# Reading a minibinder's interface with a fungal TPR-like protein

Our starting design is a 63-residue minibinder, a long opening loop followed by two helices, which lies against a mostly helical surface of its target. That target is a TPR-like protein from Aureobasidium pullulans, or possibly one domain of it.

Target sequence: MAIQTQPDMSKMSLEAETYTSTGQFSKAEELYKRMIDITQHHEGTEATSRELYNLSAALINQEKYKEAEVTLKDLLVQLTGRLVDGDSGHFLDQEAGAVGLLCRALKGQGKSEEAEMLEKNAAN

Starting design: SNKYGFDFGKIYLVEETEELAEALTIGSNGARARMAGDKAKADKALDELIAFQKRMMAKLAAQ

Structure prediction before any mutation:
């Protein structure tokens, strides 16, 4: 019999947000990874990028800085494609946030020179 | 996917921060060109991103 296997991304997102707000970052990480693994296309052009952003934040809150760096590089490359291809406005906001998180992850690894290079490149 | 034969969602393999900075510069130039209505510069940014992806894929295949 079918159990609780429904692919309701809104429900999963709400659960992950609750885990985040209650400091359960490892559980939020697991849920965001599952959402990404499902590879779902839902309304909005930001579904995958939001999941990657939230995953990276959960990783940073656990001081998993190398994993966050890898995740954020993936996200930023995706956003670069969107910036070049057409949907420029709201992706610029996402890019700025993701660069900020990447700089935090780099600094947490002692890579402050790389973080400073990215900050100068972004021209915030 | 898109009709340009380039899958922007598949550039997961940028390893170096300097390589990422190059991609971000291309993206910023593209975004500014589109906001200014400069189609030639926007198309150039797209061409540069495609070339960048090919370089990243070639680097990875050589590893």
């Amino acid at each position: 019999m079918a159990i609780q296997t429904q692919p309701d991304m809104s429900k999963m997102s709400l659960e992950a947000e609750t885990y985040t707000s209650t400091g359960q970052f490892s559980k939020a990480e697991e849920l965001y990874k599952r959402m990404i693994d499902i590879t779902q296309h839902h309304e909005g052009t930001e579904a995958t990028s939001r999941e990657l952003y939230n995953l990276s934040a959960a990783l940073i809150n656990q001081e998993k800085y190398k994993e966050a760096e890898v995740t954020l590089k993936d996200l930023l490359v995706q956003l670069t494609g969107r910036l070049v291809d057409g949907d420029s406005g709201h992706f610029l906001d996402q890019e700025a946030g993701a660069v900020g998180l990447l700089c935090r992850a780099l600094k947490g690894q002692g890579k402050s020179e790389e973080a400073e290079m990215l900050e100068k490149n972004a021209a915030n | 996917s898109n009709k340009y034969g380039f899958d922007f969602g598949k550039i997961y393999l940028v390893e170096e921060t300097e390589e990422l900075a190059e991609a971000l510069t291309i993206g910023s130039n593209g975004a500014r060109a589109r906001m200014a209505g400069d189609k030639a510069k926007a198309d150039k940014a797209l061409d540069e991103l495609i070339a960048f992806q090919k370089r990243m894929m070639a680097k990875l295949a050589a590893q």

Every structure and every change in binding described here is a computed prediction, with no measurement behind it.

In the binder's loop, Phe8 and Val14 rest against the target's Gly81 and Val77, and the backbone of Glu15 hydrogen-bonds to the target's Lys73. The binder's first helix runs from Thr17, beside the target's Glu114, to Arg34, beside the target's Asp85, laying Leu20 and Leu24 against the target's Leu76 on the way. From the second helix, Ala45, Leu46 and Leu49 gather around the target's Val84.

Each round makes one mutation in the binder and compares the result with the template, meaning the best design so far.

## The opening loop

What does Y12K do, trading an aromatic ring for a positive charge? Predicted binding is essentially unchanged, so the starting design remains the template. Tyr12 only grazes the target's Asp74, whereas lysine settles against it. The charges are complementary, but water may screen them too well for this to matter.

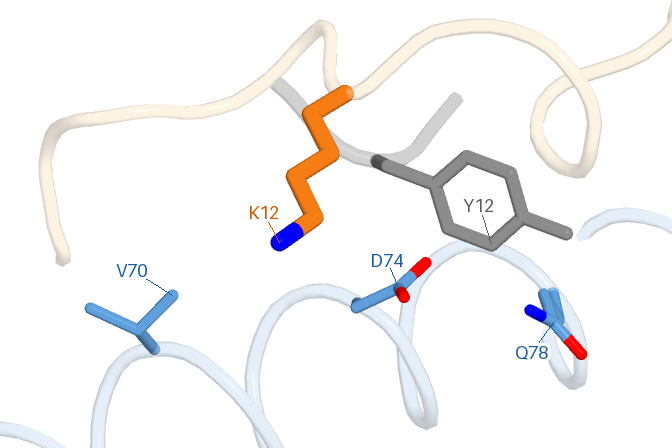
Y12K is shown with the old side chain in gray, the new one in orange, and the target's Val70, Asp74 and Gln78 in blue. Here and below, any dashes link polar atoms that lie close in one sampled model; the description keeps to bonds found in a majority of the models.

And I11M, next door? The model finds it about as likely to bind, and it is set aside. Methionine gives up isoleucine's faint contact with the target's Asp74, and the binder shifts. Its Ala21 gains a backbone hydrogen bond to the target's Asn121 while its Ala31 leaves the target's Leu83, changes that may offset each other.

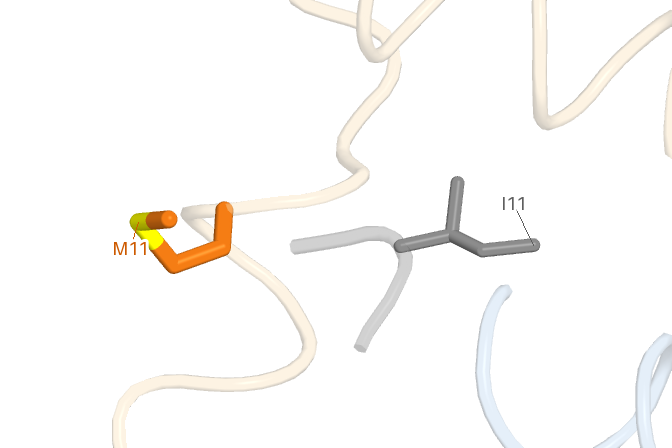
I11M is shown with the old binder laid onto the new pose and no target residue near enough to draw.

## The middle of the first helix

What happens when G27M gives a glycine a long side chain? This variant is predicted to bind more weakly, so glycine stays. Gly27 lies just within reach of the target's Thr80, Leu83 and Val84, while methionine presses against Thr80, Leu83 and Phe91. The binder moves, losing the hydrogen bonds from its Glu15 and Thr25 to the target's Lys73 and Asn121. The added bulk probably makes its contacts at the expense of the overall fit.

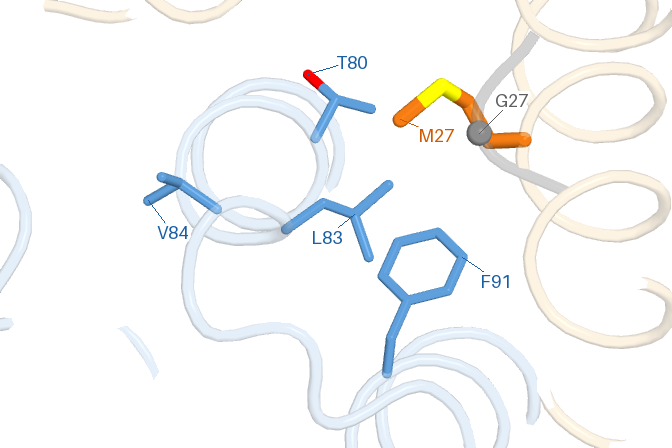
G27M appears among the target's Thr80, Leu83, Val84 and Phe91.

How does trimming one carbon with I26V play out? Predicted binding holds level, and the template is retained. Isoleucine brushes the target's Val84, and valine makes no lasting contact, although the binder's Ile11 now meets the target's Gln78. That carbon seems to contribute little.

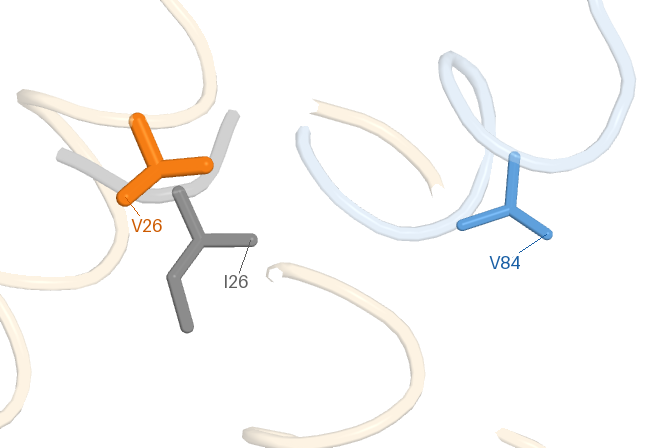
I26V is drawn beside the target's Val84.

Suppose S28G removes a side chain altogether: what then? The prediction hardly moves, and serine is kept. Its contact with the target's Glu95 is marginal in this template, so there is presumably little for glycine to lose.

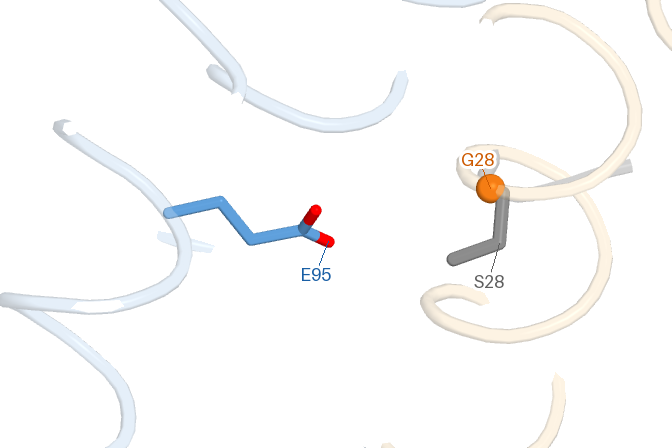
S28G is shown with the target's Glu95.

What about T25S, which keeps a hydroxyl but drops a methyl group? Predicted binding is about the same, and threonine remains. Thr25 hydrogen-bonds to the target's Asn121, and serine does not maintain the link. Such a bond may be worth little when water can satisfy both partners.

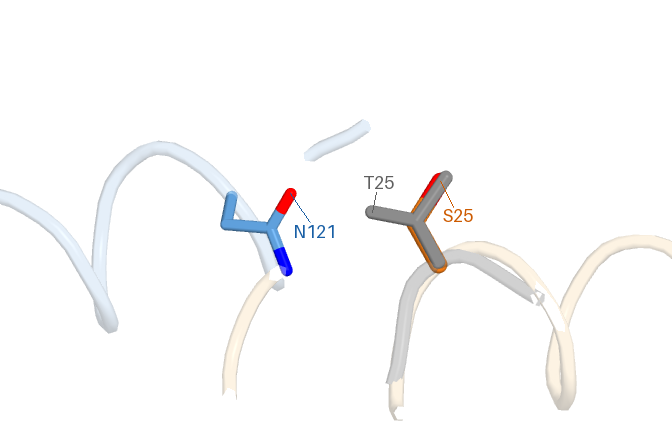
T25S is seen next to the target's Asn121.

## The second helix and the N-terminus

What follows when Q53F replaces a polar amide with an aromatic ring? Predicted binding is greatly improved, and this variant becomes the template. Glutamine has no stable partner on the target, but phenylalanine lies across the target's Val77, Thr80 and Val84. These occupy successive turns of a helix and offer a largely nonpolar strip, so shielding them from water probably explains the gain. Elsewhere, the binder's Asn2 and Phe6 engage the target's Asp85 and Val84, while its Ala31 and Arg34 let go of the target's Leu83 and Gly86.

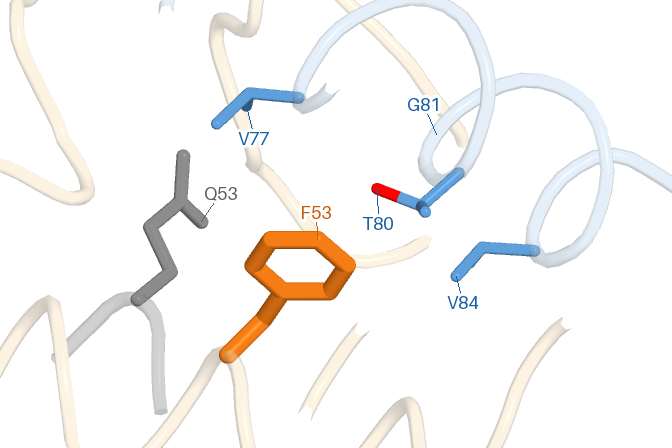
Q53F is shown with the target's Val77, Thr80, Gly81 and Val84.

With Phe53 in place, how does N2S fare? It is predicted to bind about as tightly, and is not carried forward. Asparagine both leans on the target's Asp85 and hydrogen-bonds to it. Serine keeps only the hydrogen bond, which suggests that the additional contact is dispensable.

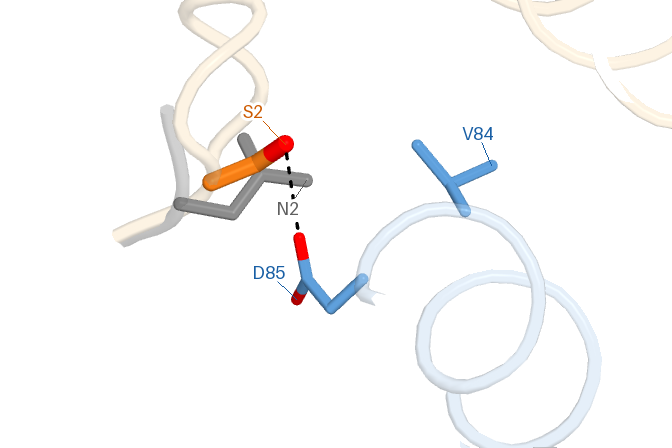
N2S appears near the target's Val84 and Asp85.

## Along the first helix and back to the loop

Does shortening an acidic side chain with E18D matter? By the model it makes little difference, and the template stands. Aspartate touches the target's Met117 as glutamate does, so either length appears to serve. A new contact between the binder's Ala31 and the target's Phe91 brings no evident benefit.

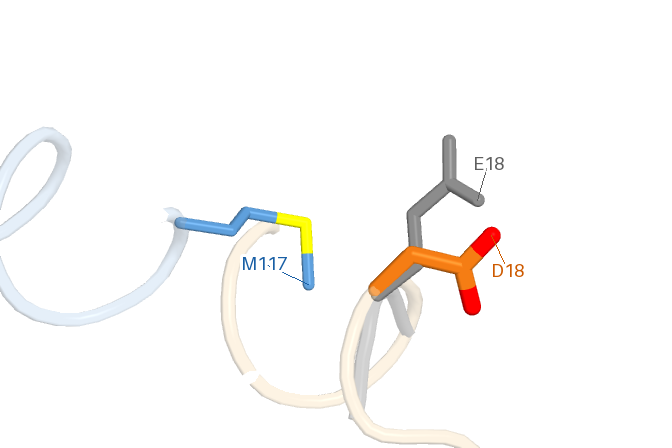
E18D is drawn with the target's Met117.

What should we expect of L24M, one hydrophobic residue for another? It is predicted to diminish binding, so leucine stays. Leu24 sits against the target's Leu76 and Glu95, and methionine keeps these neighbors while reaching Val99 too. However, the binder's Phe6 and Ala31 lose touch with the target's Val84 and Leu92. Branched leucine may seat the helix better than a longer, more flexible chain does.

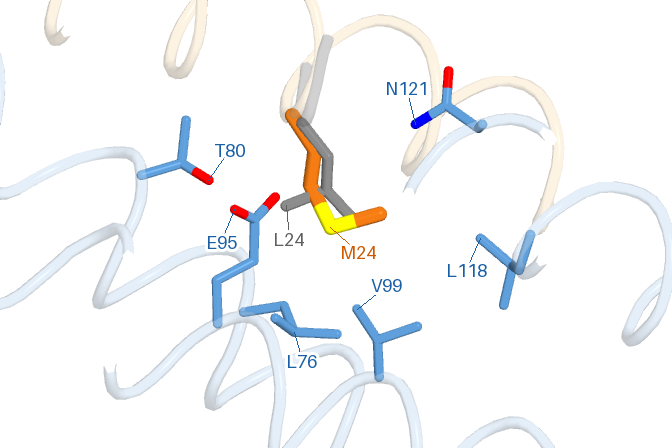
L24M is surrounded by target residues including Leu76, Glu95 and Val99.

What does proline bring in A23P? The variant is far less likely to bind, by the model, and is dropped. Ala23 only skims the target's Thr80, and the proline variant cannot be placed reliably, so there are no new contacts to inspect. Proline lacks the amide hydrogen that a helix uses for its backbone bonding, and it probably distorts the segment carrying the binder's Leu20 and Leu24.

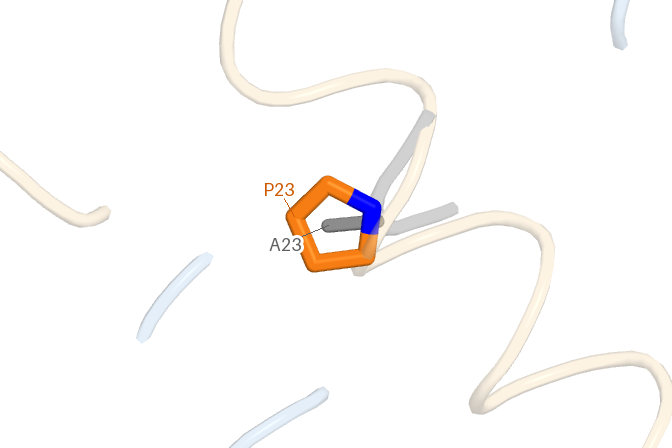
The A23P variant is laid onto the earlier design's pose, with no target residue near enough to draw.

Back in the loop, what comes of removing a hydroxyl with Y12F? Predicted binding is much as before, and tyrosine is retained. In this template Tyr12 rests on the target's Val70, whereas phenylalanine lies against the target's Asp74. Neither the hydroxyl nor the choice of neighbor seems important.

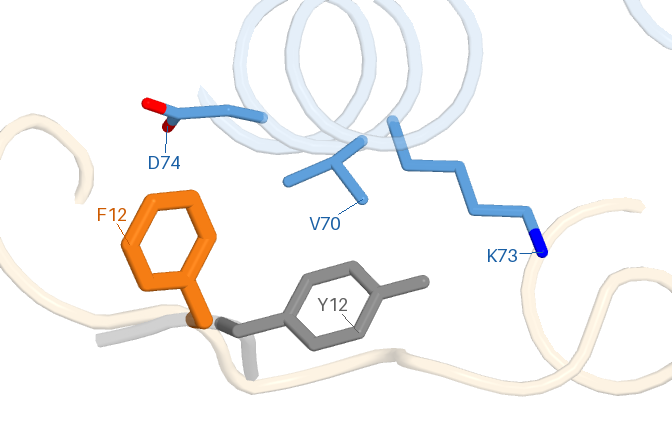
Y12F is shown alongside the target's Val70, Lys73 and Asp74.

## Facing the target from Val70 to Val84

How does the binder respond when G30L puts leucine in place of glycine? It is predicted to bind more tightly, and Leu30 joins Phe53 in the template. Gly30 makes no lasting contact, while leucine reaches the target's Leu83. The binder's Ala31 also meets the target's Phe91, though its Phe6 and Leu46 leave the target's Val84. Nonpolar contact between the leucines is a plausible cause, and replacing glycine may also steady the helix.

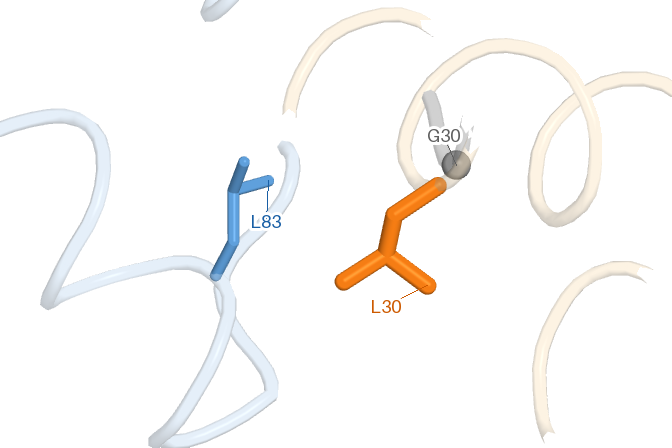
G30L is drawn opposite the target's Leu83.

What if F53S exchanges the ring for a small polar group? Predicted binding is reduced, and Phe53 stays. Serine holds none of the ring's contacts with the target's Val77, Thr80 and Val84, and the return of the binder's Leu46 to that Val84 does not compensate. With both glutamine and serine ranking below phenylalanine, this strip appears to favor a large nonpolar partner.

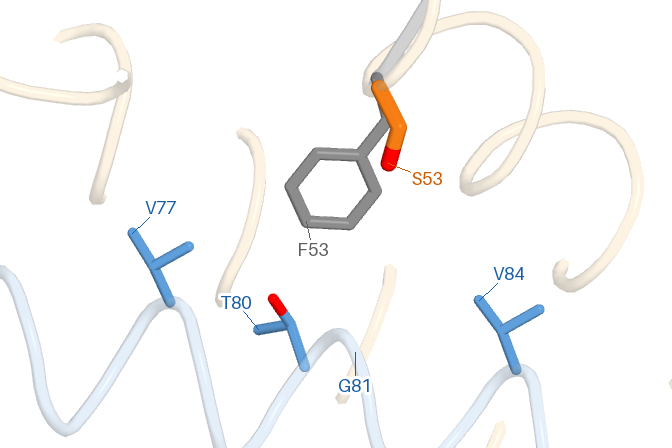
F53S appears with the target's Val77, Thr80, Gly81 and Val84.

And if Y12V exchanges a ring for a small branched group? Predicted binding is effectively unchanged, as is the template. Tyrosine's now slight contact with the target's Val70 disappears, while the binder's Phe53 picks up the target's Gly81. Lysine, phenylalanine and valine have each matched tyrosine, so position 12 looks tolerant.

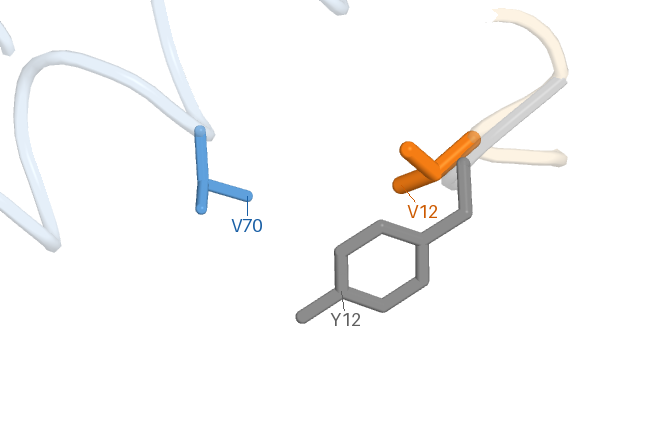
Y12V is seen beside the target's Val70.

## The first helix and the loop leading into it

What is the effect of T17K, near the start of the helix? Predicted binding falls sharply, and threonine is kept. Thr17 hydrogen-bonds to the target's Lys73 and Glu114 and nestles among Glu114, Met117 and Leu118. Lysine still touches Glu114 and Met117 but forms neither bond, and the binder's Glu15 and Glu18 lose their links to the target's Lys73 and Met117. Although lysine complements the charge of Glu114, it is probably too long for this niche and may be repelled by Lys73.

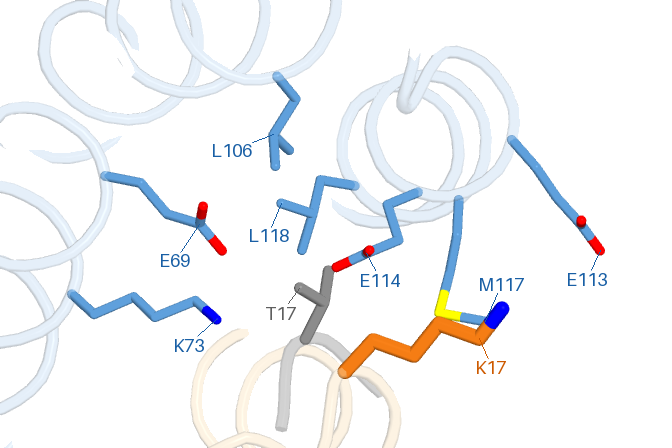
T17K is shown among target residues including Lys73, Glu114, Met117 and Leu118.

How does lysine do at the other end of the helix, in M35K? The model rates it about equally likely to bind, and methionine remains. Met35 has only a glancing contact with the target's Leu92, and lysine has no persistent one. At this edge of the interface, the charge can presumably stay in water.

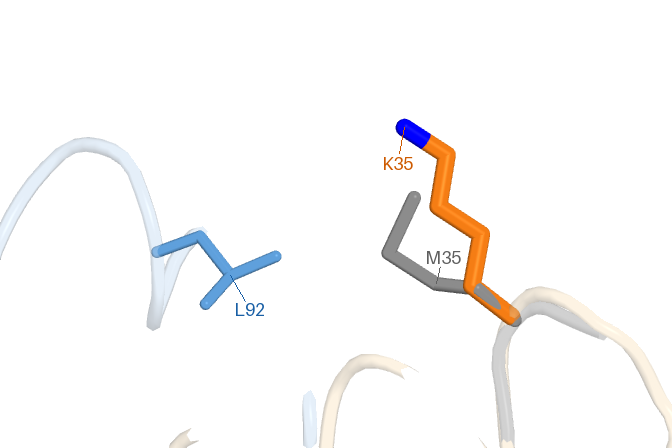
M35K is drawn near the target's Leu92.

What does a broad aromatic side chain do in G27W? The variant is predicted to bind much more weakly and is set aside. Gly27 here lightly touches the target's Leu83 and Phe91, whereas tryptophan meets the target's Leu79, Thr80, Leu83 and Glu95. Meanwhile the binder's Ser28 and Arg34 lose the hydrogen bonds they make in this template to the target's Glu95 and Ser88. Taken with methionine, this suggests that the helix passes too close to the target here to accommodate bulk.

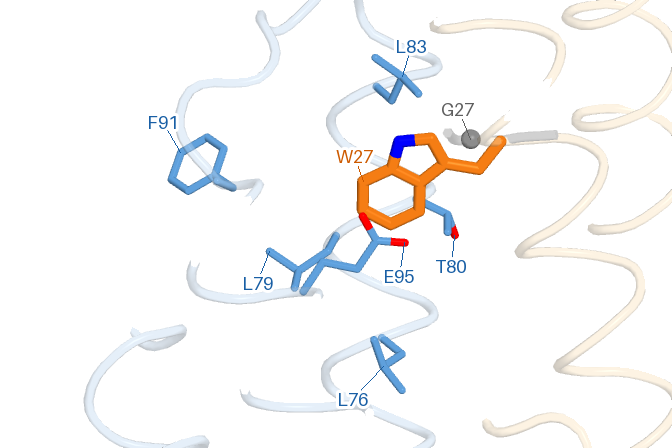
G27W appears with target residues including Leu79, Thr80, Leu83 and Glu95.

What happens when E15I swaps a charge for a branched hydrocarbon? It is predicted to boost binding, and Ile15 enters the template. Glu15's backbone hydrogen bond to the target's Lys73 gives way to contact between isoleucine and the target's Val77. The loop's contacts rearrange too: the binder's Ile11 takes over from its Val14 against that valine, and its Tyr12 settles against the target's Lys73 and Asp74. Better nonpolar coverage seems to outweigh the lost bond.

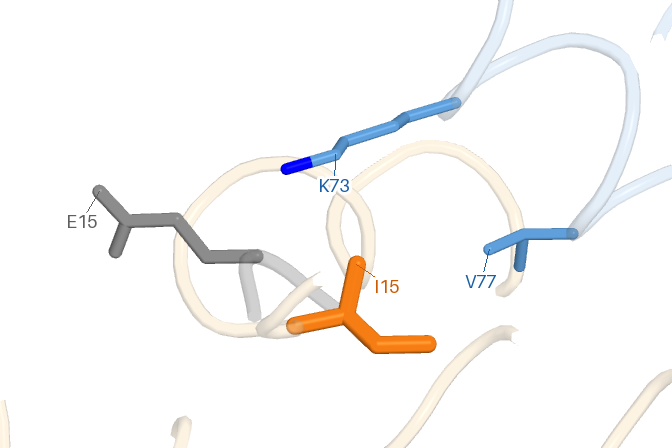
E15I is shown with the target's Lys73 and Val77.

## The whole interface

The best design of the series carries E15I, G30L and Q53F. Its interface is modelled with confidence, and it is predicted to bind far more tightly than the starting design.

Final design: SNKYGFDFGKIYLVIETEELAEALTIGSNLARARMAGDKAKADKALDELIAFFKRMMAKLAAQ

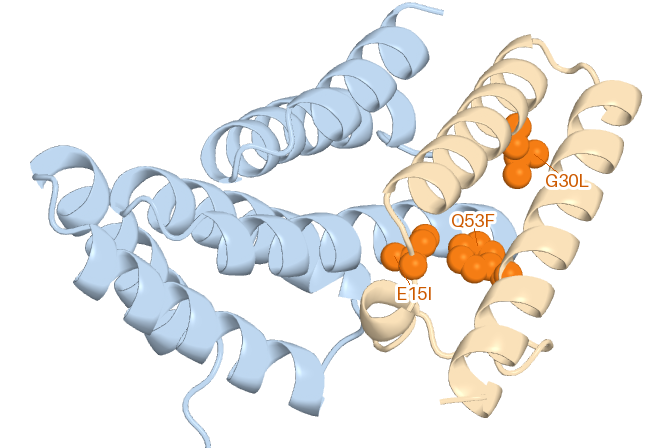
The final complex is shown with the target in pale blue, the binder in pale orange, and the side chains that differ from the start as orange spheres.

So what does this target want from a binder? The predictions favor nonpolar cover for its helical strip of Val77, Thr80, Leu83 and Val84. On the binder, that means a large hydrophobic residue such as phenylalanine at position 53, leucine at 30 and isoleucine at 15, alongside Phe8 and Leu49, which touch the strip but are untested. They also favor the short, hydrogen-bonding threonine at 17, between the target's Lys73 and Glu114, and leucine over methionine at 24, against the target's Leu76.

Binder positions 2, 11, 12, 18, 25, 26, 28 and 35 tolerate the substitutions tried. The changes to avoid, by the model, are lysine at 17, proline at 23, a polar residue such as glutamine or serine at 53, and bulk in place of glycine at 27. A larger side chain appears to help where it reaches uncovered nonpolar surface, provided the rest of the binder can stay seated.